User: The target is a metalloprotease from Brevibacterium.

Target sequence: MTERPAEGFGRLLVERSGGIGGMLLVWEVDIDASTRRDDLGPRIAELPWSDSRQSDDGPQTTGADRFAYLIESRFGRVRFGESQMPSEWKQLVDDVREVVEPQRRQPG

Starting nanobody: EVQLVESGGGLVQPGGSLTLSCAASGFTVSTYSMAWYRQAPGKKRELVAGIIRKGFPFYADSVKGRFTISRDNAKNSVYLQMNSLRAEDTAVYYCAASSRASFGGGSMDYWGQGTLVTVSS

The predicted pose of the binder on its target:
């Protein structure tokens, strides 16, 4: 069953895993309501999102990485270990941290 | 030389429709983020609609459902179809282009001269 199409740029979710005790940090931003909409929205839409969001994409980490990131939006879903995150994705995460405070979650 | 030439502005009654055109030269529209902005007297210029290089359109909340942006790569042009026009849509409308994926602030590289749309009974 198809949901109705999302409008605008939608929401952006950034999860960082690998914290003490398996703690997750979660940043969630409604891009369309953000003061950064006209800057972040187009950048997010043009990023190279994966077409594998329906598959099981466990974190893409090396043995040396402590933290892994999951980034998800209406445009797709990607995972990176902290050392393998490309600079444009790092910049996005940095910008999101300026917009919203993270929530702490225990993995489920 | 890069040029953006808007056309199609004019006087229209509330509830009416109007199509704005932006003919681009000096670059290929599909390689730029293209946008329509508008500025009413005494107000800041505001983003109305955009279409990024990948072709995804987006709209200001005030025009969503009424306006449609489109791009014709063969004609190297961008259009704004405006339906259900209201008095508050009265403004000078500008076509703008950016080589970057950002429409905030002064990020647009090129601007047209503007075309006036007046919605009045």
């Amino acid at each position: 069953m198809t949901e109705r199409p999302a409008e605008g740029f939608g929401r952006l979710l950034v999860e960082r895993s690998g914290g003490i005790g398996g703690m997750l940090l979660v940043w969630e931003v409604d891009i369309d309501a953000s003061t950064r909409r006209d800057d972040l929205g187009p950048r997010i839409a043009e990023l190279p999102w994966s077409d594998s969001r329906q598959s099981d994409d466990g974190p893409q980490t090396t043995g040396a990485d402590r933290f892994a990131y999951l980034i998800e939006s209406r445009f797709g879903r990607v995972r990176f270990g902290e050392s393998q995150m490309p600079s444009e994705w790092k910049q996005l995460v940095d910008d999101v941290r300026e917009v919203v405070e993270p929530q702490r979650r225990q993995p489920g | 030389e890069v040029q953006l030439v808007e056309s199609g502005g004019g006087l229209v009654q509330p509830g009416g429709s109007l199509t704005l055109s932006c003919a681009a030269s000096g670059f290929t529209v599909s390689t730029y983020s293209m946008a329509w902005y508008r500025q009413a007297p005494g107000k800041k210029r505001e983003l109305v609609a955009g279409i990024i290089r990948k072709g995804f359109p987006f709209y200001a909340d005030s025009v969503k459902g009424r306006f449609t942006i489109s791009r014709d790569n063969a004609k190297n042009s961008v259009y704004l179809q405006m339906n259900s026009l209201r008095a508050e849509d009265t403004a000078v409308y500008y076509c703008a282009a950016s080589s970057r994926a950002s429409f905030g602030g002064g990020s647009m590289d090129y601007w047209g001269q503007g075309t006036l749309v007046t919605v009045s009974s």

All structures and binding outcomes here are computed, not measured.

If the binder takes on I52Y, F56V and A101K, would you call it stronger or weaker?

Model: Weaker, by prediction. Originally, Ile52 rests on the target's Pro42, Ala45 and Glu46, Phe56 on its Gly8, Phe9 and Phe75, and Ala101 on its Pro42, Arg43 and Glu46. The mutant has no reliable pose, and no single mutation can be blamed.

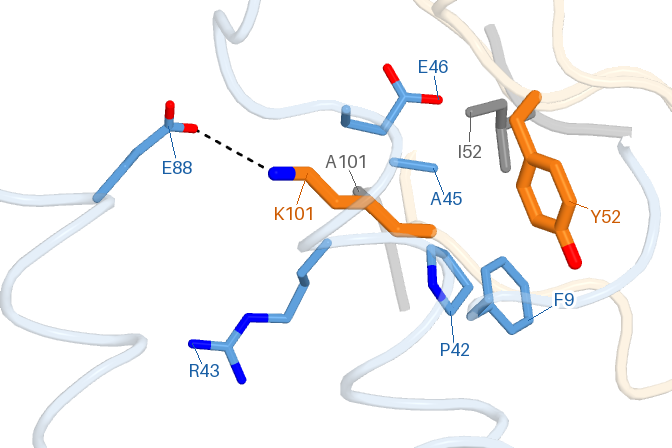
I52Y and A101K near target Pro42, Arg43 and Glu46, with old side chains gray, new ones orange and target residues blue. Each close-up shows one of several predicted models, with close polar atoms joined by dashes; the text goes by what most predictions agree on, which may be fewer bonds.

User: If S102F is the only difference from the starting design, does binding remain the same?

Model: No, it is predicted to decrease. Ser102 in CDR3 hydrogen-bonds to target Asp39, which a phenyl ring cannot do. The mutant's placement is uncertain.

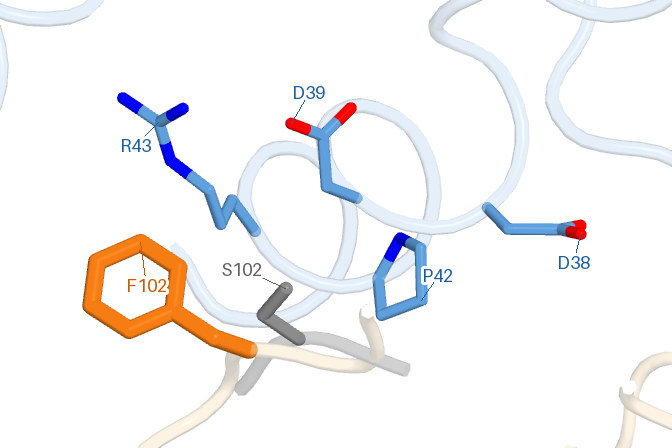
S102F beside target Asp38, Asp39 and Pro42.

User: Is I52W a gain-of-affinity mutation?

Model: No, it reduces predicted affinity, leaving no dependable pose. Tryptophan is probably too bulky where CDR2 meets the target helix at Pro42, Ala45 and Glu46.

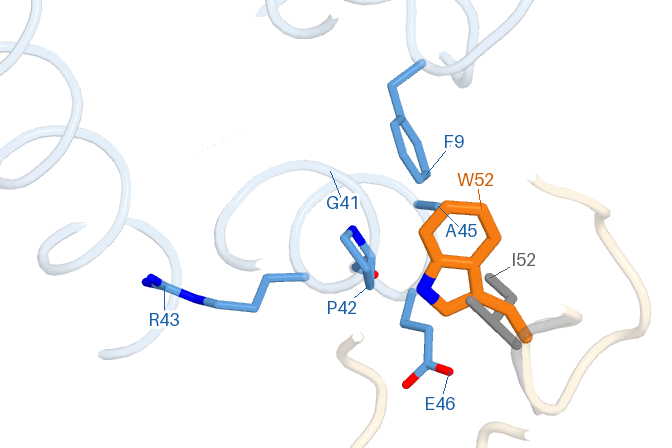
I52W laid onto the earlier pose, near target Pro42, Ala45 and Glu46.

User: Briefly: F56E and binding?

Model: Impairs it, in the prediction, with no clear pose. CDR2 trades a ring lying against target Phe9 and Phe75 for a carboxylate, which is probably costly to bury there.

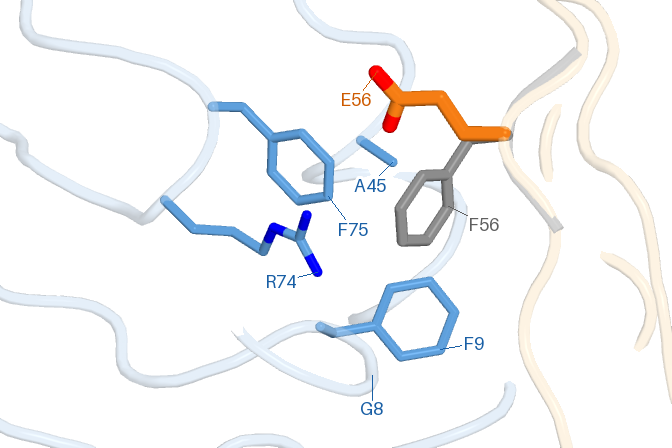
F56E overlaid on the earlier pose, near target Gly8, Phe9 and Phe75.

User: How would binding shift with K54R, A101I and F103Y?

Model: It would likely weaken. Beforehand, Lys54 hydrogen-bonds to the target backbone at Glu46 and Leu47, while the binder's Ala101 and Phe103 both touch target Pro42. All three side chains grow, but the new contacts are unresolved, so the cause stays open.

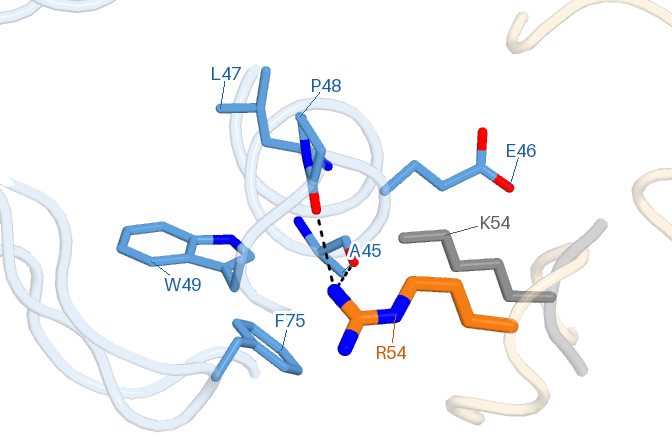
K54R near target Glu46, Leu47 and Pro48.

User: With I52N, F58I and F103Y, is the binder stronger or weaker?

Model: Weaker, as modelled, and without a settled pose. Asparagine makes a hydrophobic contact polar, and F58I removes a ring from target Phe9 and Pro42. Either could hurt, as could the hydroxyl on the binder's Tyr103.

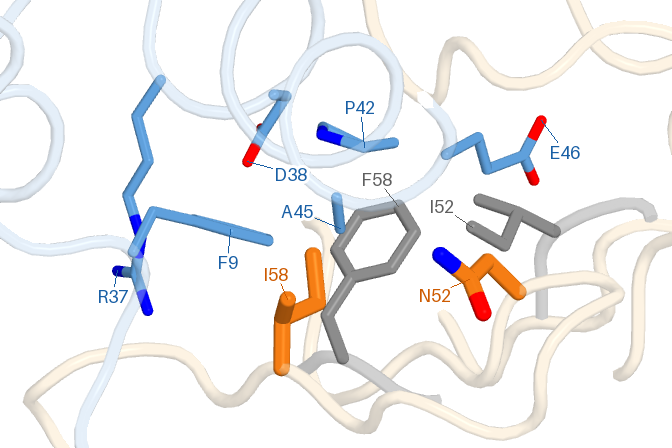
I52N and F58I near target Phe9, Pro42 and Ala45.

User: If G104R is the only change, does binding remain the same?

Model: No, it is predicted to increase greatly. Gly104 in CDR3 has no steady contact, whereas arginine lies against target Asp38 and Asp39, forming a salt bridge with the latter. Reaching this acidic pair apparently outweighs the like charge of target Arg36 nearby.

Elsewhere, the binder's Phe58 gains contact with target Arg37, its Leu47 leaves target Asp38, and its Tyr59 and Ala101 lose backbone hydrogen bonds. This mutant replaces the start as the running best.

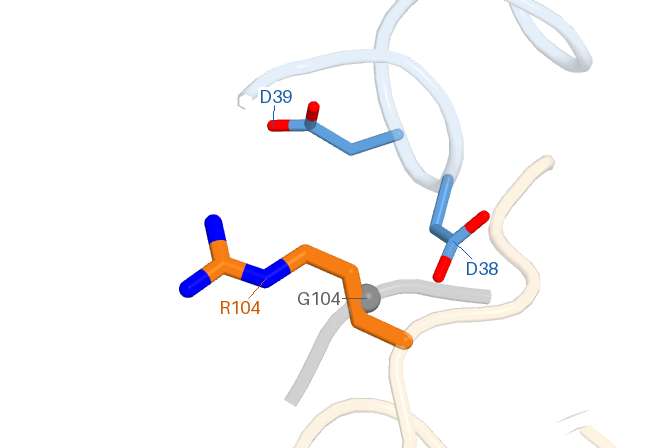
G104R beside target Asp38 and Asp39.

User: Is I52V a gain-of-affinity mutation?

Model: No, predicted affinity is about unchanged. Valine gives up target Ala45 but keeps Pro42 and Glu46, so a shorter branched hydrophobe seems sufficient. The running best retains Ile52.

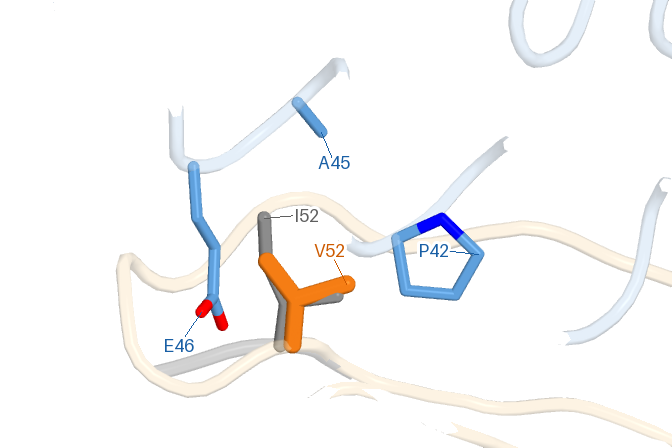
I52V against target Pro42, Ala45 and Glu46.

User: Briefly: I52T, R53N and R104Q, and binding?

Model: They sharply impair predicted binding, and no trustworthy pose emerges. The binder's Arg53 and Arg104 form salt bridges with target Glu46 and Asp39, respectively. Losing both charges is a plausible cause, though the polar threonine may contribute.

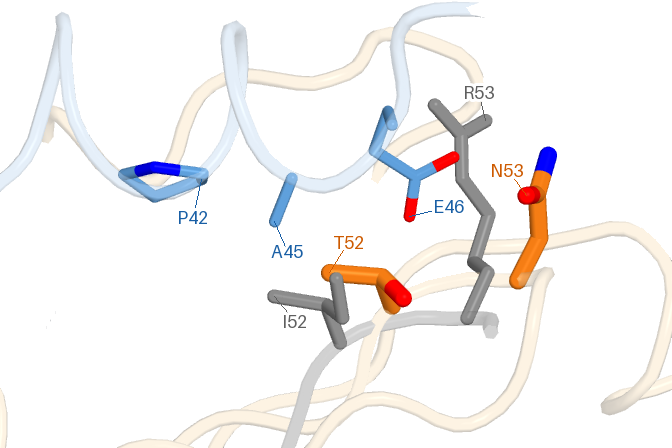
I52T and R53N near target Pro42, Ala45 and Glu46.

User: How would binding shift with R53F alone?

Model: It would likely weaken greatly. Arg53 holds target Glu46 through packing, a backbone hydrogen bond and a salt bridge. The mutant cannot be placed reliably, which suggests that the charge pairing matters.

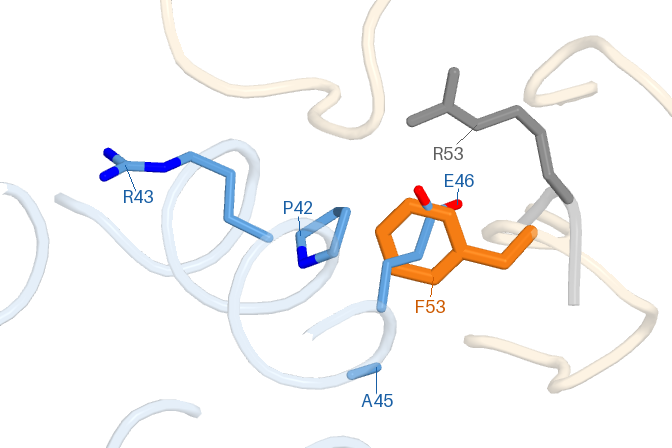
R53F laid onto the earlier pose, near target Arg43 and Glu46.

User: Would you call a mutant with S33V, I52V and F56P stronger or weaker?

Model: Weaker, by prediction. Position 33 in CDR1 still only grazes target Glu46, and Val52 keeps isoleucine's contacts. Pro56, however, retains target Phe75 while losing Gly8, Phe9 and Arg74, and the binder's Lys54 loses its hold on target Glu46 and Leu47. Proline may both shrink the contact and distort CDR2, though its effect is not isolated.

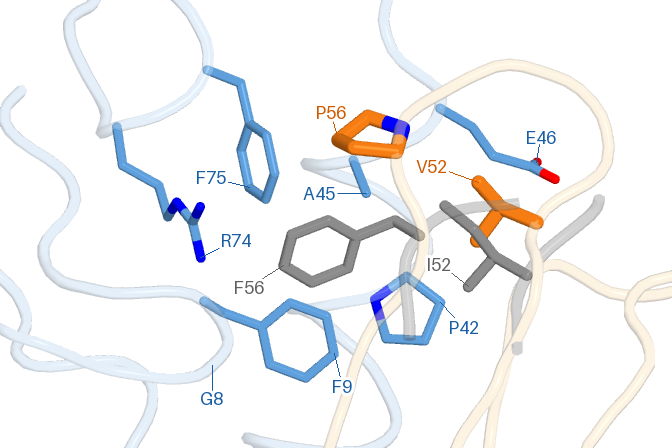
I52V and F56P near target Phe9, Pro42, Glu46 and Phe75.

User: If A101W is the only difference from the running best, does binding remain the same?

Model: No, it is expected to decrease. Tryptophan keeps target Arg43 but loses Pro42 and Glu46, suggesting that it cannot fit alanine's niche. Regained contacts from the binder's Phe58 and Tyr59 do not make up for it.

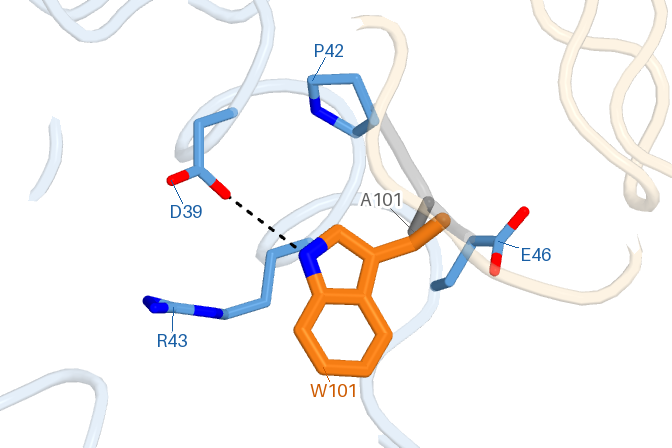
A101W near target Pro42, Arg43 and Glu46.

User: Is A101E a gain-of-affinity mutation?

Model: No, predicted affinity falls steeply, with no credible pose. Although target Arg43 offers a positive partner, glutamate may crowd this spot and repel target Glu46.

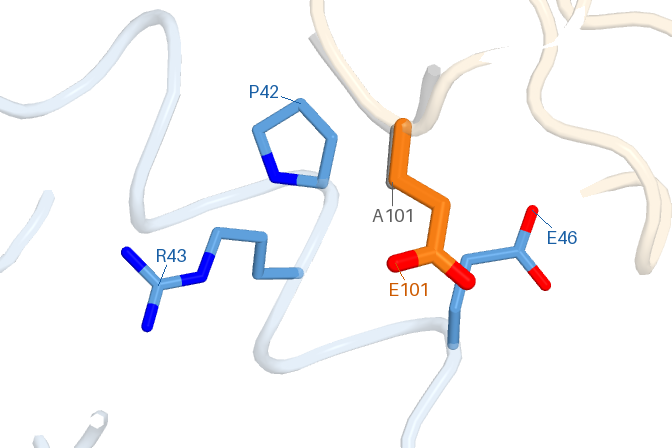
A101E near target Pro42, Arg43 and Glu46.

User: Briefly: F56E and binding, now that the binder has Arg104?

Model: Impairs it severely, as computed. Phe56 here touches target Arg74 as well as Gly8, Phe9 and Phe75, yet glutamate again leaves the pose undefined. The nearby positive charge apparently cannot compensate for lost aromatic packing.

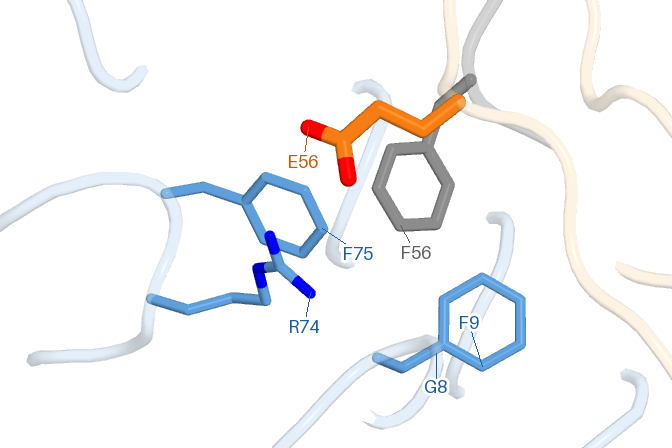
F56E overlaid on the earlier pose, near target Phe9, Arg74 and Phe75.

User: How would binding shift with I52V, P57A and S107D?

Model: It would probably strengthen greatly, and this mutant becomes the running best. Val52 keeps target Pro42, Ala45 and Glu46, position 57 has no steady contact before or after, and Asp107 newly brushes target Asp39. The binder's Phe56 gains target Ala45, while its Arg104 loses both the salt bridge and its proximity to target Arg36.

These contacts do not readily explain so large a gain. Since I52V alone is about neutral, P57A or S107D may help by altering loop shape.

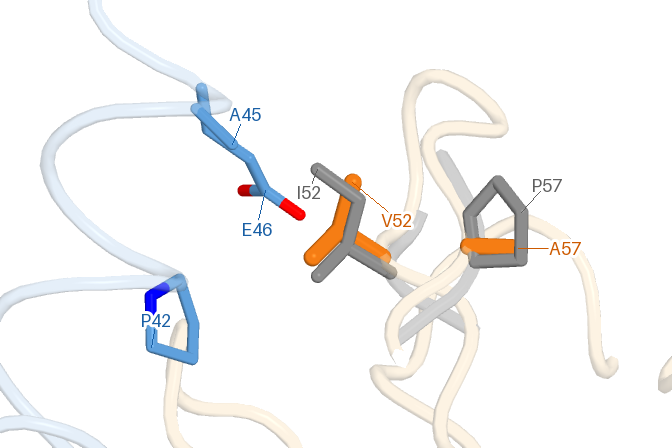
I52V and P57A with target Pro42, Ala45 and Glu46.

User: Does S102M make that binder stronger or weaker?

Model: Much weaker, by prediction. Ser102 now only skims target Asp38, Asp39 and Pro42, and methionine makes no lasting contact. The binder's Val52 loses target Ala45, its Phe58 trades target Gly8 and Arg37 for Pro42, and its Arg104 again nears target Arg36. The longer side chain may shift the whole fit.

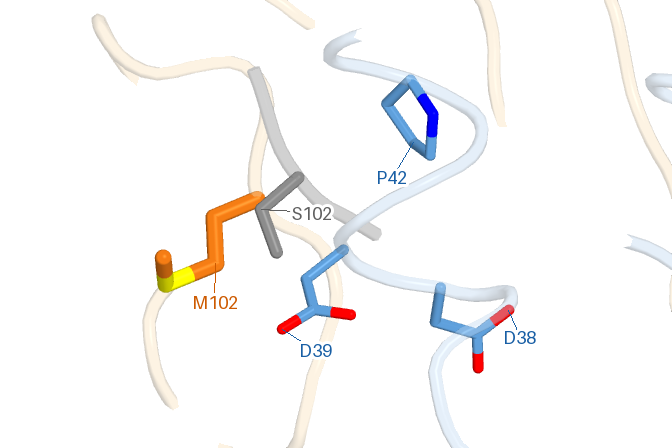
S102M near target Asp38, Asp39 and Pro42.

User: If F56N, F58L and S102L are the only differences from the running best, does binding remain the same?

Model: No, it is predicted to drop sharply, with no convincing pose. The binder loses both CDR2 rings lying on target Gly8 and Phe9, and its small Ser102 becomes bulky. Each could contribute.

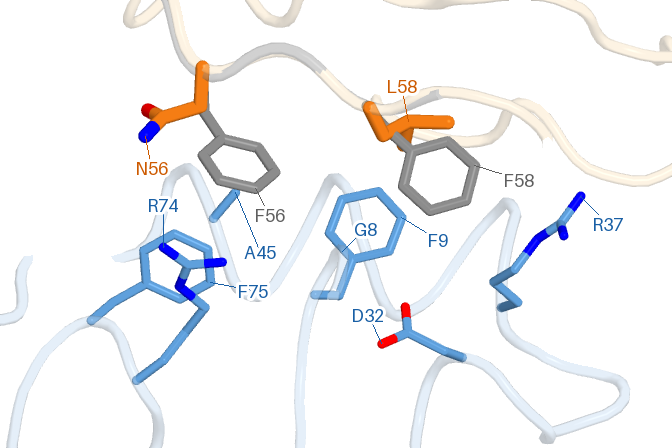
F56N and F58L laid onto the earlier pose, near target Gly8, Phe9, Arg37 and Phe75.

User: Which design is best overall, and what does this target want?

Model: The best carries I52V, P57A, G104R and S107D, and is predicted to bind far better than the start.

Its sequence: EVQLVESGGGLVQPGGSLTLSCAASGFTVSTYSMAWYRQAPGKKRELVAGIVRKGFAFYADSVKGRFTISRDNAKNSVYLQMNSLRAEDTAVYYCAASSRASFRGGDMDYWGQGTLVTVSS

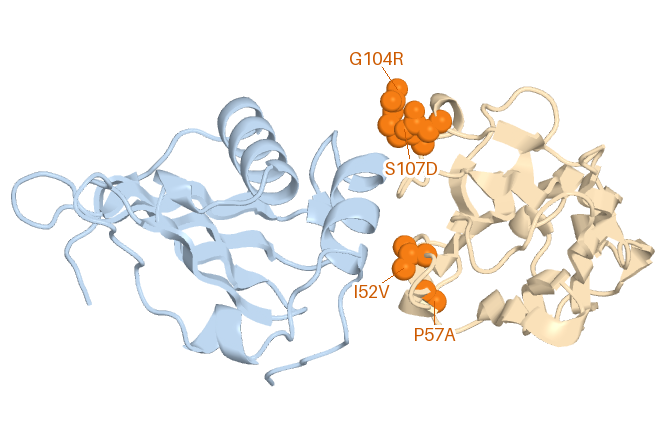
The final complex, with the target pale blue, the binder pale orange and side chains that differ from the start as orange spheres.

The predictions favor a close fit around the target helix at Pro42 to Glu46, with valine or isoleucine at binder position 52 and small residues, Ala101 and Ser102, in CDR3. They favor aromatic rings at binder positions 56, 58 and 103, gathered around target Phe9, although 58 and 103 are never changed alone.

Positive side chains appear to suit the target's acidic residues: the binder's Arg53 and Lys54 engage target Glu46, its Arg104 lies on target Asp38 and Asp39, and its framework Lys64 pairs with target Glu7. Ala57 and Asp107 are worth keeping in the binder, though their roles are unclear.

The predictions disfavor bulky residues at binder positions 52, 101 and 102, glutamate at 56 or 101, and giving up the ring at 56 or the arginine at 53.